Editing an antibody against ribosome-binding factor A

The starting design is an antibody Fv modelled against a mostly helical surface of bacterial ribosome-binding factor A. All structures and outcomes here are computed predictions, not measurements.

Target: MPTQRMRQINSLLRDYFATAFMRLVELPPGVVVSVTKVHTTADLHYSTVFLSIVPDDQAGSTLQLIQKHTLDIIHDVVDHITFRSVPRFRFVLDDTERKAAQIERLLDSLPKIE

Starting design: VH: QVQLTESGPGLVAPSQSLSITCTVSGFSLTSRKVHWVRQPPGKGLEWLVVILVSGSANYNSALKSRLSISKDNSKSQVFLKMNSLQTDDTAMYYCARLSNENYWGQGTTLTVSS VL: DIELTQSPATLSVTPGDSVSLSCRASQSVGKNLHWYQQKSHESPRLLIKYISTLESGIPSRFSGSGSGTDFTLSINSVETEDFGMYFCQQDLTRTRTFGGGTKLEIK

Folding the sequences together gives this model.
């Protein structure tokens, strides 16, 4: 469960990463990238940045493009924040909606009760 | 302490090239990006370029065809080159950090005159 | 690139007056709008970052406001050390831009 300090850190990281993507990555036309959440471990050593990328058929390639610029993105973000030790960051897709759609399809395929 | 110091040729003839150097101390070019900004006499500030931690650069769109930037991390130096100088390139040239730790050099004057 | 238009180009005021300087962006810059001061023969100095956050060491008579495309720097009771040039600057996109500046001068 995140503490108040961790919620503040995650909120700042969300905002600064969103700006860094716009500043540093040349996104394909029509692609939208959002930071949906940031999870940082309590010891502040690791931080996972969850991304929503639309449309879905460009999500993988856009994630790879973002990952190519990881060094510049991280340094752009940490310029705005005082850390004693910078967390190791990773970028992953937020698949919450895909998981919800899978559950919905499973429920629709169940036999109806008589 | 953070310092940035510009050095350049002072006077250059039209159609020639500018080469100016920003020497930095108190921080590493492997962890911070550096900008160039110029100011013609009696006029406003014009952003030219940023060199990122990776060595990649983003240029002012109007000047992109004439600008190049590079750096030597081990010498703590950033190099700006501008080709095809004209008299309206006469200006004070600054190197700077423009993040939360805002620092400017004192500038170096370039005069383009025949 | 995003154009920043500052108005007026020059403000002539007496110390003690309160003033507002305008910066208008050609498209939204979100919160990525900053204000710089430049006194004669000096390098620029950051005053306000992210629209309204005062930089450390800047007097409280300076304030910033606005959103999206329209931004204002306000100086409550101008002091003699405040005369000089004022620039807005955006860093939302890959390229950065400065406004053309407003000169604050003694009447």
């Amino acid at each position: 469960m995140p503490t108040q300090r961790m919620r503040q850190i995650n909120s700042l990281l969300r905002d600064y990463f969103a700006t860094a993507f716009m500043r540093l990555v040349e996104l394909p036309p029509g692609v939208v990238v959002s930071v949906t959440k940031v999870h940082t471990t309590a010891d502040l050593h690791y931080s996972t940045v969850f991304l929503s990328i639309v449309p879905d058929d460009q999500a993988g390639s856009t994630l790879q493009l973002i990952q190519k610029h990881t060094l510049d993105i991280i340094h752009d973000v940490v310029d705005h924040i005082t850390f004693r030790s910078v967390p190791r960051f990773r970028f992953v897709l937020d698949d919450t909606e895909r998981k919800a759609a899978q559950i919905e399809r499973l429920l629709d395929s169940l036999p109806k009760i008589e | 302490q953070v310092q940035l110091t510009e050095s350049g040729p002072g006077l250059v003839a039209p159609s020639q090239s500018l080469s100016i150097t920003c020497t930095v101390s108190g921080f590493s070019l492997t962890s911070r990006k550096v900008h160039w900004v110029r100011q013609p006499p009696g006029k406003g500030l014009e952003w030219l370029v940023v060199i990122l931690v990776s060595g990649s650069a983003n240029y002012n769109s109007a000047l992109k065809s004439r600008l190049s930037i590079s750096k030597d991390n081990s010498k703590s130096q950033v190099f700006l080159k501008m080709n095809s100088l004209q008299t309206d390139d006469t200006a004070m040239y600054y190197c700077a950090r423009l993040s939360n730790e805002n620092y400017w050099g004192q500038g170096t004057t370039l005069t383009v005159s025949s | 690139d995003i154009e920043l238009t500052q108005s007026p180009a020059t403000l002539s005021v007496t110390p003690g007056d309160s003033v507002s300087l305008s910066c208008r962006a050609s498209q939204s810059v979100g919160k990525n709008l900053h204000w710089y001061q430049q006194k004669s023969h000096e390098s620029p100095r950051l005053l306000i970052k992210y629209i309204s956050t005062l930089e450390s060491g800047i007097p409280s008579r300076f304030s910033g406001s606005g959103s999206g495309t329209d931004f204002t720097l306000s100086i409550n009771s101008v002091e003699t050390e405040d005369f000089g040039m004022y620039f807005c600057q955006q860093d939302l996109t890959r390229t950065r831009t400065f406004g053309g500046g407003t000169k604050l001068e003694i009447k």

Antibody residues carry H: for the heavy chain or L: for the light chain, and target residues have no prefix. Numbering is sequential along each chain.

The heavy chain faces an acidic helix. H:Arg32 and H:Lys33 form salt bridges with Asp79 and Asp76, respectively, and H:Ser54 hydrogen-bonds to Asp72. The light chain's third loop gathers around Met22 and Arg23. Each step edits the parent sequence, meaning the best design so far.

Step 1. Would H:Leu52 to Arg tighten or loosen the predicted grip on the target?

Result: Loosen it greatly, so the edit is dropped. The leucine rests against Leu24 and Asp72, and with arginine the antibody cannot be placed reliably. A long, charged side chain may be hard to accommodate beside Leu24, even with an acid nearby.

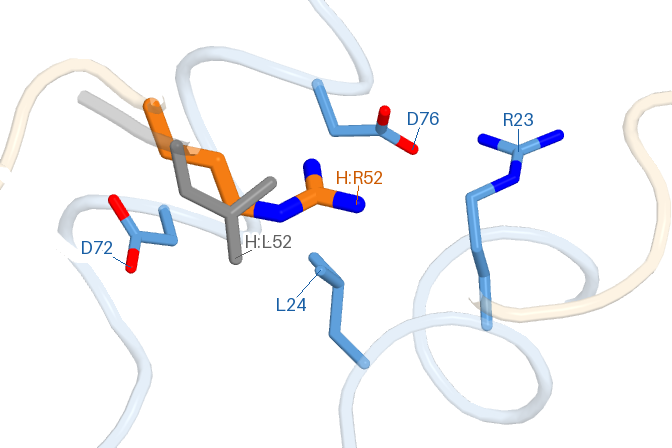
H:Leu52 to Arg near Arg23, Leu24, Asp72 and Asp76, with the old side chain gray, the new one orange and target residues blue. Throughout, dashed lines are the polar contacts of just the one model drawn; only those that persist from model to model count as bonds in the text.

Step 2. In the model, does L:Tyr50 to Pro tighten or loosen the complex?

Result: Neither; the modelled complex is about as tight, and the parent sequence stays. Tyrosine lies against Tyr16 and His80 and hydrogen-bonds to the latter. Proline makes no lasting contact, which suggests that those interactions bring little net benefit.

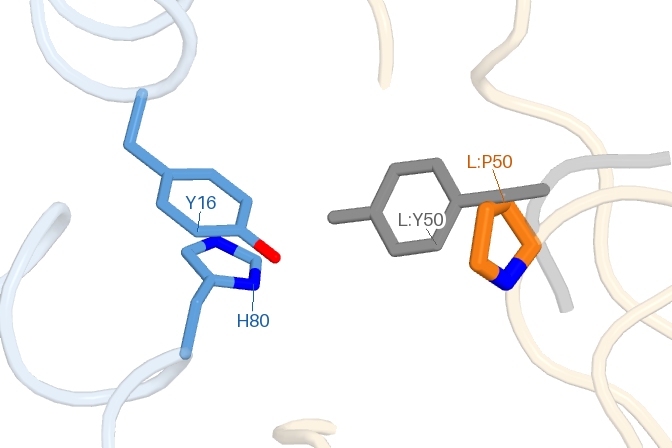
L:Tyr50 to Pro beside Tyr16 and His80.

Step 3. Will H:Ser54 to Leu, H:Ser99 to His, L:Thr93 to Leu and L:Arg96 to Phe let the binder engage the target more strongly?

Result: No, far less strongly by prediction, and none is kept. In the parent sequence, H:Ser54 bonds to Asp72, H:Ser99 touches Asp79, and both light-chain residues lie near Arg23. Removing L:Arg96 might ease repulsion there, but the variant yields no dependable complex, and no single edit can be blamed.

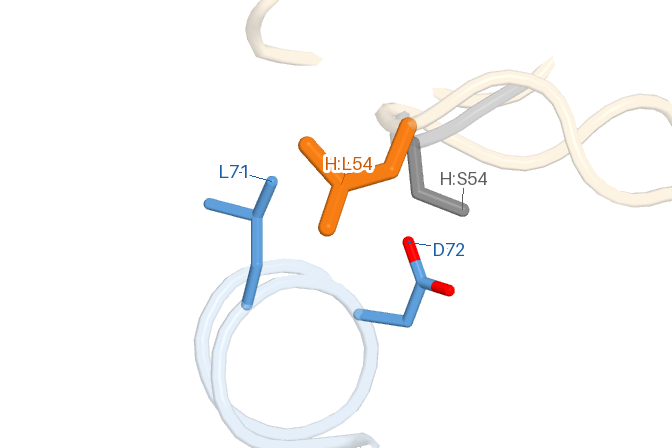
H:Ser54 to Leu near Leu71 and Asp72, overlaid on the parent's pose.

Step 4. What is the binding consequence of L:Tyr50 to Arg?

Result: Enhanced predicted binding, and the edit is carried forward. Arginine stays against Tyr16 but gives up tyrosine's packing and hydrogen bond with His80. These contacts do not explain the gain.

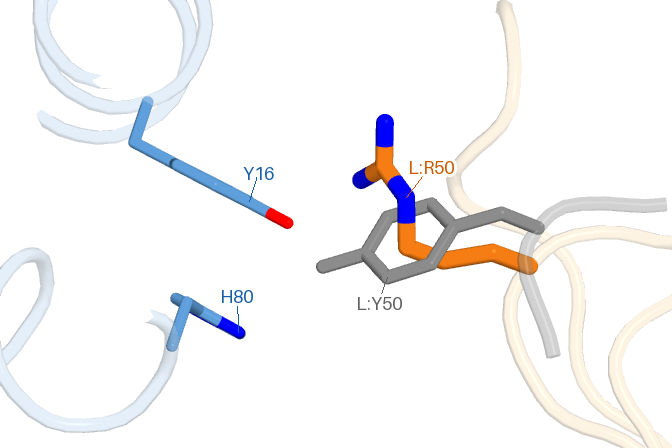
L:Tyr50 to Arg beside Tyr16 and His80.

Step 5. Does H:Ser54 to Arg leave binding intact?

Result: No, it severely impairs predicted binding, so serine stays. Serine bonds to Asp72 through both backbone and side chain, whereas the arginine variant finds no convincing fit. Small size and hydrogen-bond geometry probably matter more here than opposite charge.

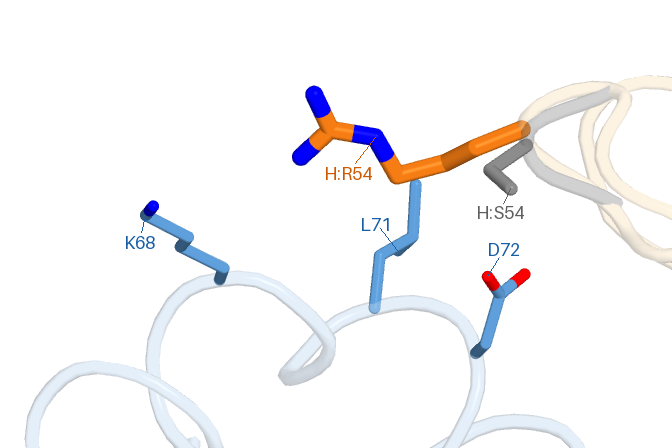
H:Ser54 to Arg near Lys68, Leu71 and Asp72.

Step 6. Is L:Asp91 to Trp something I'd regret ordering, binding-wise?

Result: Not really; predicted binding is about the same, though the edit is not adopted. Tryptophan loses the salt bridge to Arg23, keeps the backbone hydrogen bond to it, and lies against Tyr16, Arg23 and His80. The added packing plausibly offsets the lost charge pair.

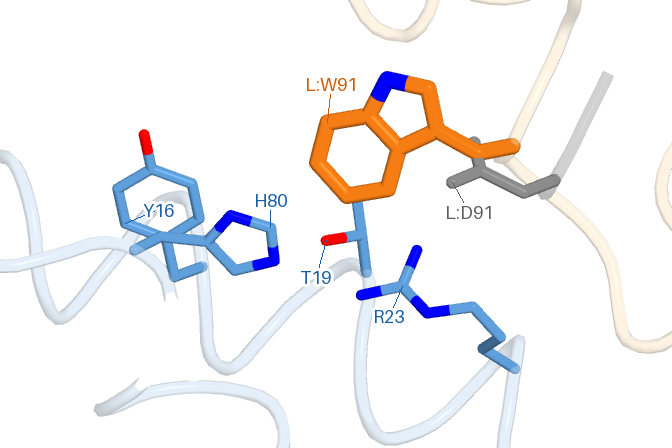
L:Asp91 to Trp among Tyr16, Thr19, Arg23 and His80.

Step 7. Would H:Ser54 to Tyr, L:Asp91 to Thr, L:Leu92 to Trp and L:Arg94 to Trp tighten or loosen the predicted grip?

Result: Loosen it sharply, and the set is discarded. The edits replace side chains that bond to Asp72, pair with Arg23, graze Met22 and rest on Glu26, respectively, and no trustworthy arrangement emerges. Bulk at H:54 is a reasonable suspect, though the light-chain edits may contribute.

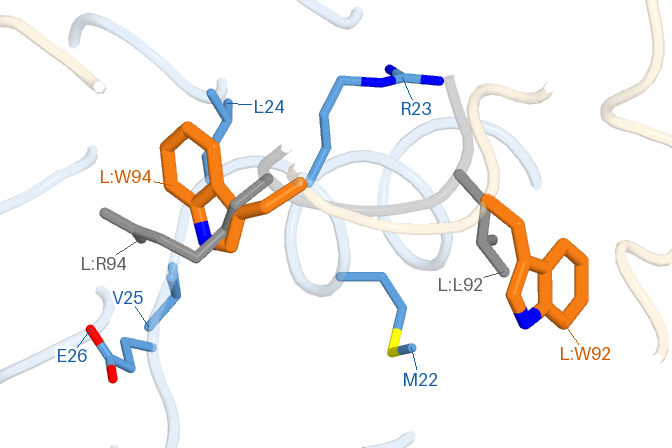
L:Arg94 to Trp and L:Leu92 to Trp along Met22 through Glu26, overlaid on the parent's pose.

Step 8. In the model, do H:Ser31 to Asp, L:Asn32 to Tyr, L:Leu92 to Phe and L:Arg94 to Lys tighten or loosen the complex?

Result: They loosen the modelled complex and are not kept. Where contact was faint, H:Asp31 and L:Phe92 make backbone hydrogen bonds to His75 and Arg23, respectively, and L:Tyr32 bonds to Thr19. L:Lys94 turns packing with Glu26 into a salt bridge.

Elsewhere, H:Lys33 gains a salt bridge to Asp79 as H:Arg32 loses its own, H:Leu52 leaves Leu24, and H:Val53 loses a backbone bond to Asp72. The disturbance to the heavy chain may outweigh the new contacts.

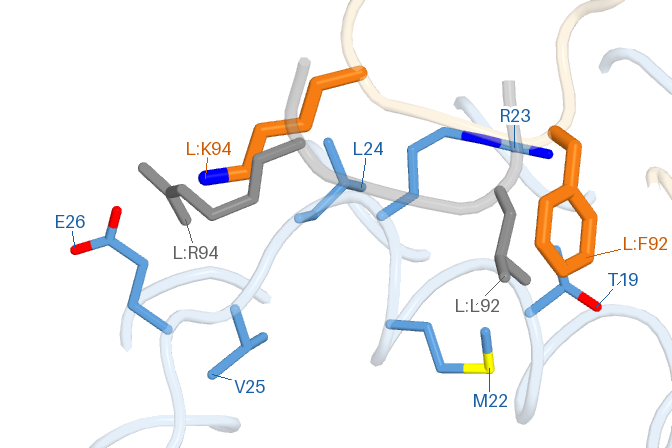
L:Arg94 to Lys and L:Leu92 to Phe near Thr19, Met22, Arg23 and Glu26.

Step 9. Will H:Ser31 to Asn, H:Ser56 to Arg, L:Gly30 to Arg and L:Asp91 to Trp let the binder engage more strongly?

Result: Yes, more strongly in the model, and all four enter the parent sequence. Where H:Ser56 only grazes Asp72, arginine forms a salt bridge with it, lies along His69, and hydrogen-bonds to His69 and the Leu24 backbone. H:Asn31 gains a backbone bond to His75, L:Arg30 brushes Asp15, Thr19 and Met22, and L:Trp91 again trades a salt bridge for packing. H:Arg56 looks the likeliest contributor, since it reaches the acidic helix, but its effect is not isolated.

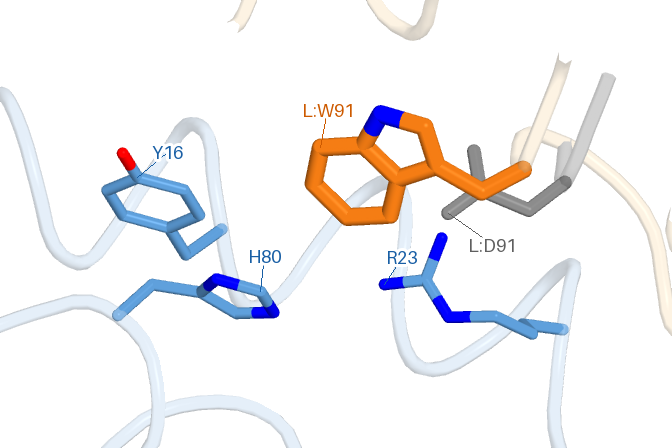
L:Asp91 to Trp with Tyr16, Arg23 and His80.

Step 10. What do H:Leu52 to Tyr and L:Arg30 to Gln mean for binding?

Result: Essentially unaltered predicted binding, so the parent sequence stands. Tyrosine keeps leucine's contacts with Leu24 and Asp72 and also reaches Asp76, while glutamine loses arginine's faint contacts. L:Arg96 gains a salt bridge to Asp76, but H:Val53 loses its backbone bond to Asp72. Tolerance of tyrosine suggests that size alone is not the trouble with arginine at H:52.

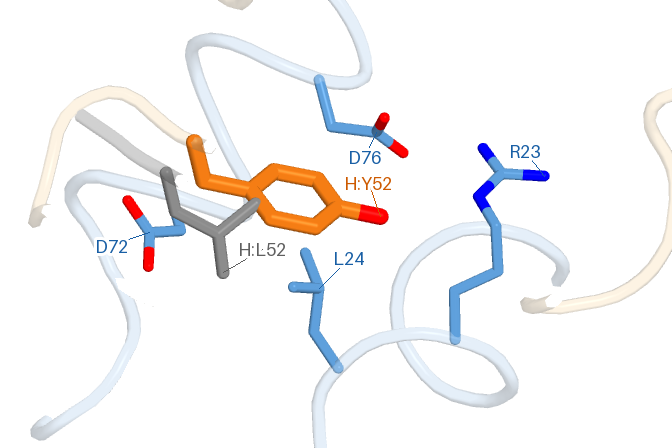
H:Leu52 to Tyr near Arg23, Leu24, Asp72 and Asp76.

Step 11. Do H:Asn31 to Tyr, H:Ser54 to Tyr, H:Arg56 to Trp and H:Asn58 to Gly leave binding intact?

Result: No, predicted binding falls steeply, and none is retained. In the parent sequence, H:Asn31 bonds to His75, H:Asn58 skims Arg23 and Leu24, and H:Ser54 and H:Arg56 hold Asp72. The variant has no reliable placement, perhaps because large rings replace the polar side chains around that acid.

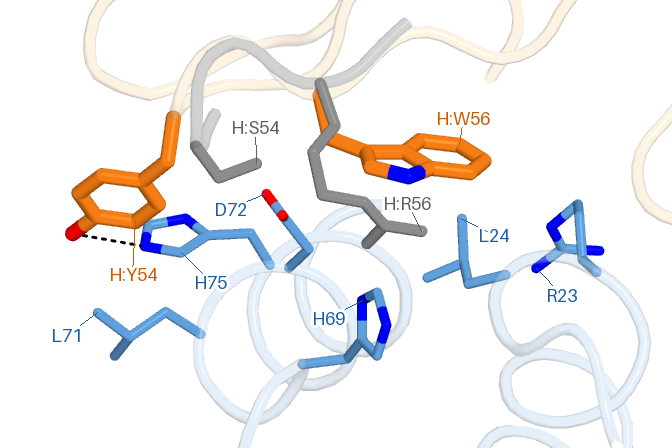
H:Arg56 to Trp and H:Ser54 to Tyr near Leu24, His69, Asp72 and His75.

Step 12. Would I regret ordering H:Ser54 to Tyr, H:Arg56 to Asn, L:Arg94 to Tyr and L:Arg96 to Gln?

Result: Probably; predicted binding gets much worse, and the set is dropped. The same partners of Asp72 are replaced, along with L:Arg94, which lies against Arg23 and Glu26, and L:Arg96, whose charge sits close to Arg23. Any relief of repulsion seems insufficient, though the complex is too uncertain to show new contacts.

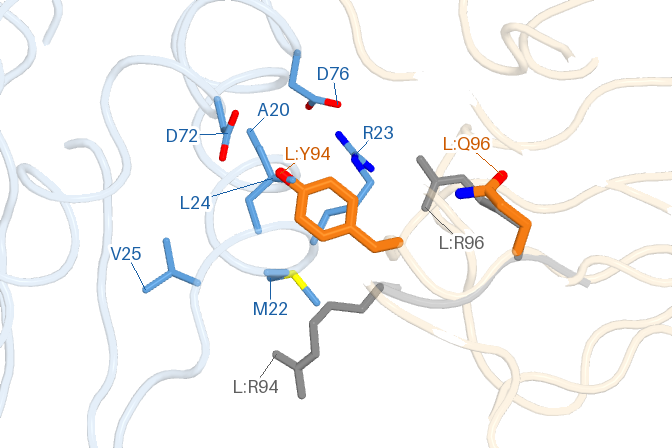
L:Arg94 to Tyr and L:Arg96 to Gln near Arg23, Leu24, Asp72 and Asp76, overlaid on the parent's pose.

Step 13. Would H:Arg32 to Gln and L:Asn32 to Gln tighten or loosen the predicted grip?

Result: Tighten it, and both are carried forward. H:Gln32 replaces the salt bridge to Asp79 with a hydrogen bond, and L:Gln32 turns a glancing contact with Arg23 into a hydrogen bond. H:Ser99 now bonds to Asp79 and H:Asn58 to the Arg23 backbone, while H:Asn31 loses its bond to His75. A better-fitting polar network may be responsible, but neither edit can take the credit alone.

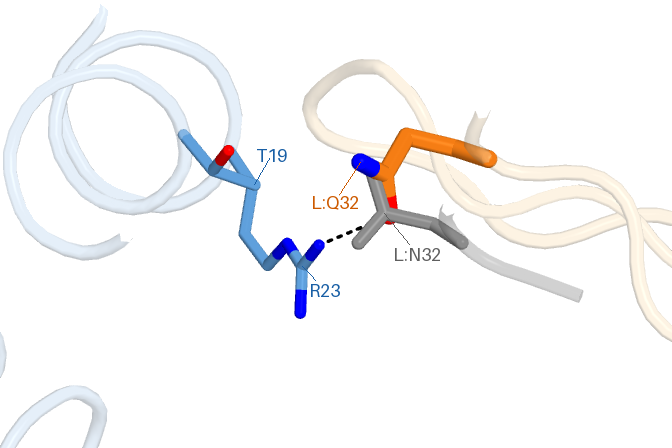
L:Asn32 to Gln beside Thr19 and Arg23.

Step 14. In the model, does H:Ser99 to Asn tighten or loosen the complex?

Result: It tightens the modelled complex and joins the parent sequence. Asparagine keeps serine's hydrogen bond to Asp79, adds bonds to His80 and the Asp76 backbone, and nestles against Asp79 and His80. Its amide reaches farther and can both donate and accept hydrogen bonds, which probably suits this polar stretch of helix.

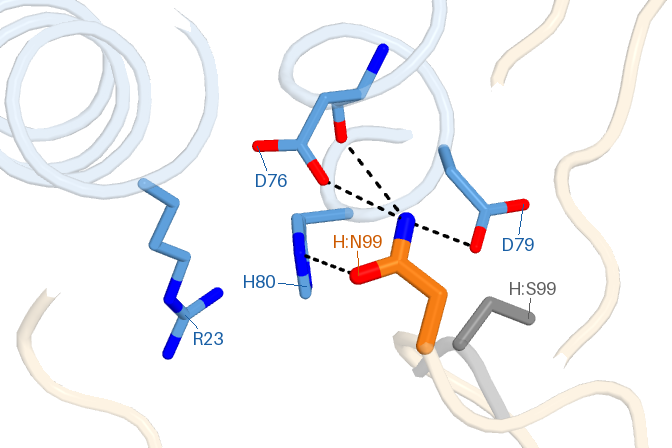
H:Ser99 to Asn among Arg23, Asp76, Asp79 and His80.

Step 15. Will H:Thr30 to Ser, H:Ser54 to Ala, H:Asn100 to Pro and H:Glu101 to Asp let the binder engage more strongly?

Result: No, much less strongly in the model, so none is kept. Alanine preserves the backbone bond to Asp72 but lacks serine's bonding hydroxyl. Proline, which has no backbone NH, still touches Asp79 but loses asparagine's hydrogen bonds to it and the contact with His80. H:30 still skims His75, and H:101 loses a faint contact with Asp79. The missing hydrogen bonds are the likely cost, although the edits cannot be separated.

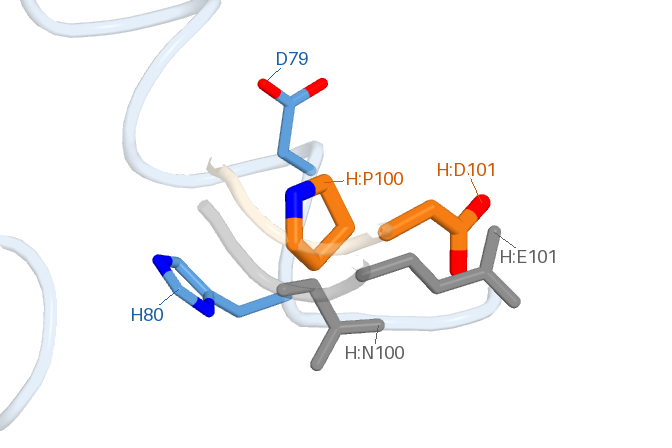
H:Asn100 to Pro and H:Glu101 to Asp beside Asp79 and His80.

Step 16. What is the binding consequence of H:Asn31 to Gln, H:Leu52 to Pro, H:Ser54 to Leu and L:Arg30 to Glu?

Result: Greatly reduced predicted binding, and the parent sequence stays. Before the edits, H:Asn31 rests on His75, L:Arg30 brushes Met22, and H:Leu52 and H:Ser54 meet Asp72. Afterward the model cannot settle on a complex. Proline may distort the second heavy-chain loop while leucine removes its hydroxyl bond to Asp72.

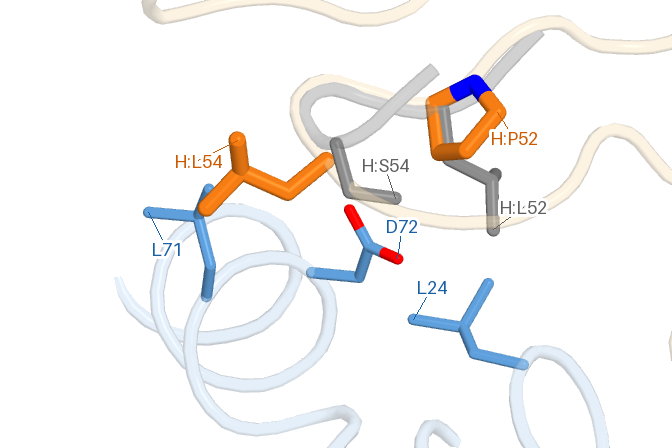
H:Ser54 to Leu and H:Leu52 to Pro near Leu24, Leu71 and Asp72, overlaid on the parent's pose.

Step 17. Does H:Asn31 to Ser leave binding intact?

Result: Yes, predicted binding is essentially untouched, and the parent sequence keeps asparagine. Restoring the original serine reduces the packing against His75 to a light touch, which suggests that this contact contributes little.

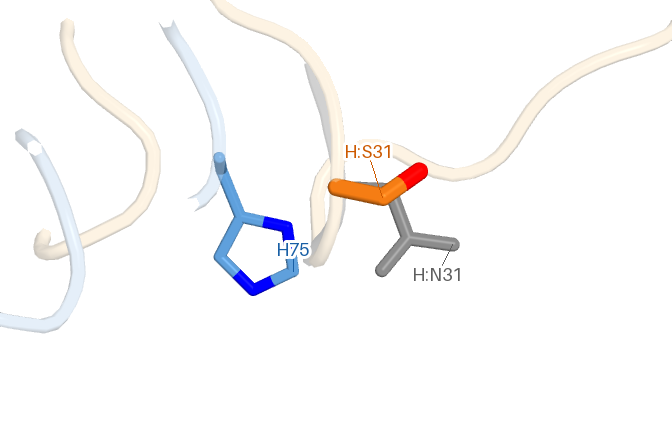
H:Asn31 to Ser beside His75.

The best design overall comes from step 14 and is predicted to bind far better than the start, with a confidently modelled interface. It carries H:Ser31 to Asn, H:Arg32 to Gln, H:Ser56 to Arg, H:Ser99 to Asn, L:Gly30 to Arg, L:Asn32 to Gln, L:Tyr50 to Arg and L:Asp91 to Trp.

Final design: VH: QVQLTESGPGLVAPSQSLSITCTVSGFSLTNQKVHWVRQPPGKGLEWLVVILVSGRANYNSALKSRLSISKDNSKSQVFLKMNSLQTDDTAMYYCARLNNENYWGQGTTLTVSS VL: DIELTQSPATLSVTPGDSVSLSCRASQSVRKQLHWYQQKSHESPRLLIKRISTLESGIPSRFSGSGSGTDFTLSINSVETEDFGMYFCQQWLTRTRTFGGGTKLEIK

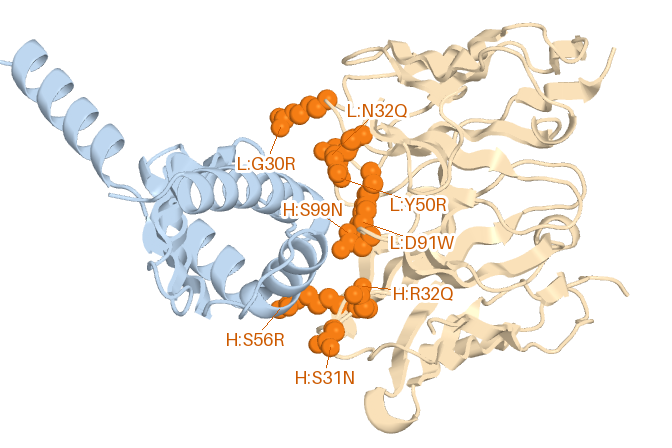
The whole final complex, with the target pale blue, the binder pale orange and side chains that differ from the start as orange spheres.

What does this target want from a binder? The predictions favor well-fitted polar partners along its acidic helix. Asp72 is held by a small hydroxyl at H:54 and a long, positive arginine at H:56, while Asp76 pairs with H:Lys33. Around Asp79 and His80, the favored design uses neutral amides at H:32, H:99 and H:100, with the clearest evidence for H:Asn99. Hydrophobic packing comes from H:Leu52 against Leu24 and H:Val53 against Leu71 and His75.

On the light chain, L:Gln32 finally rests on Thr19, L:Leu92 covers Met22, and L:Arg94 pairs with Glu26. Either aspartate or tryptophan at L:91 suits Arg23. Arginine is favored at L:50, for reasons the contacts leave unclear.

The predictions argue against arginine at H:52 and, above all, against replacing H:Ser54. Every variant lacking that serine fares far worse, although only arginine is tested alone. They also suggest caution with proline at H:52 or H:100, and with adding contacts elsewhere at the expense of the heavy chain's hold around Asp72.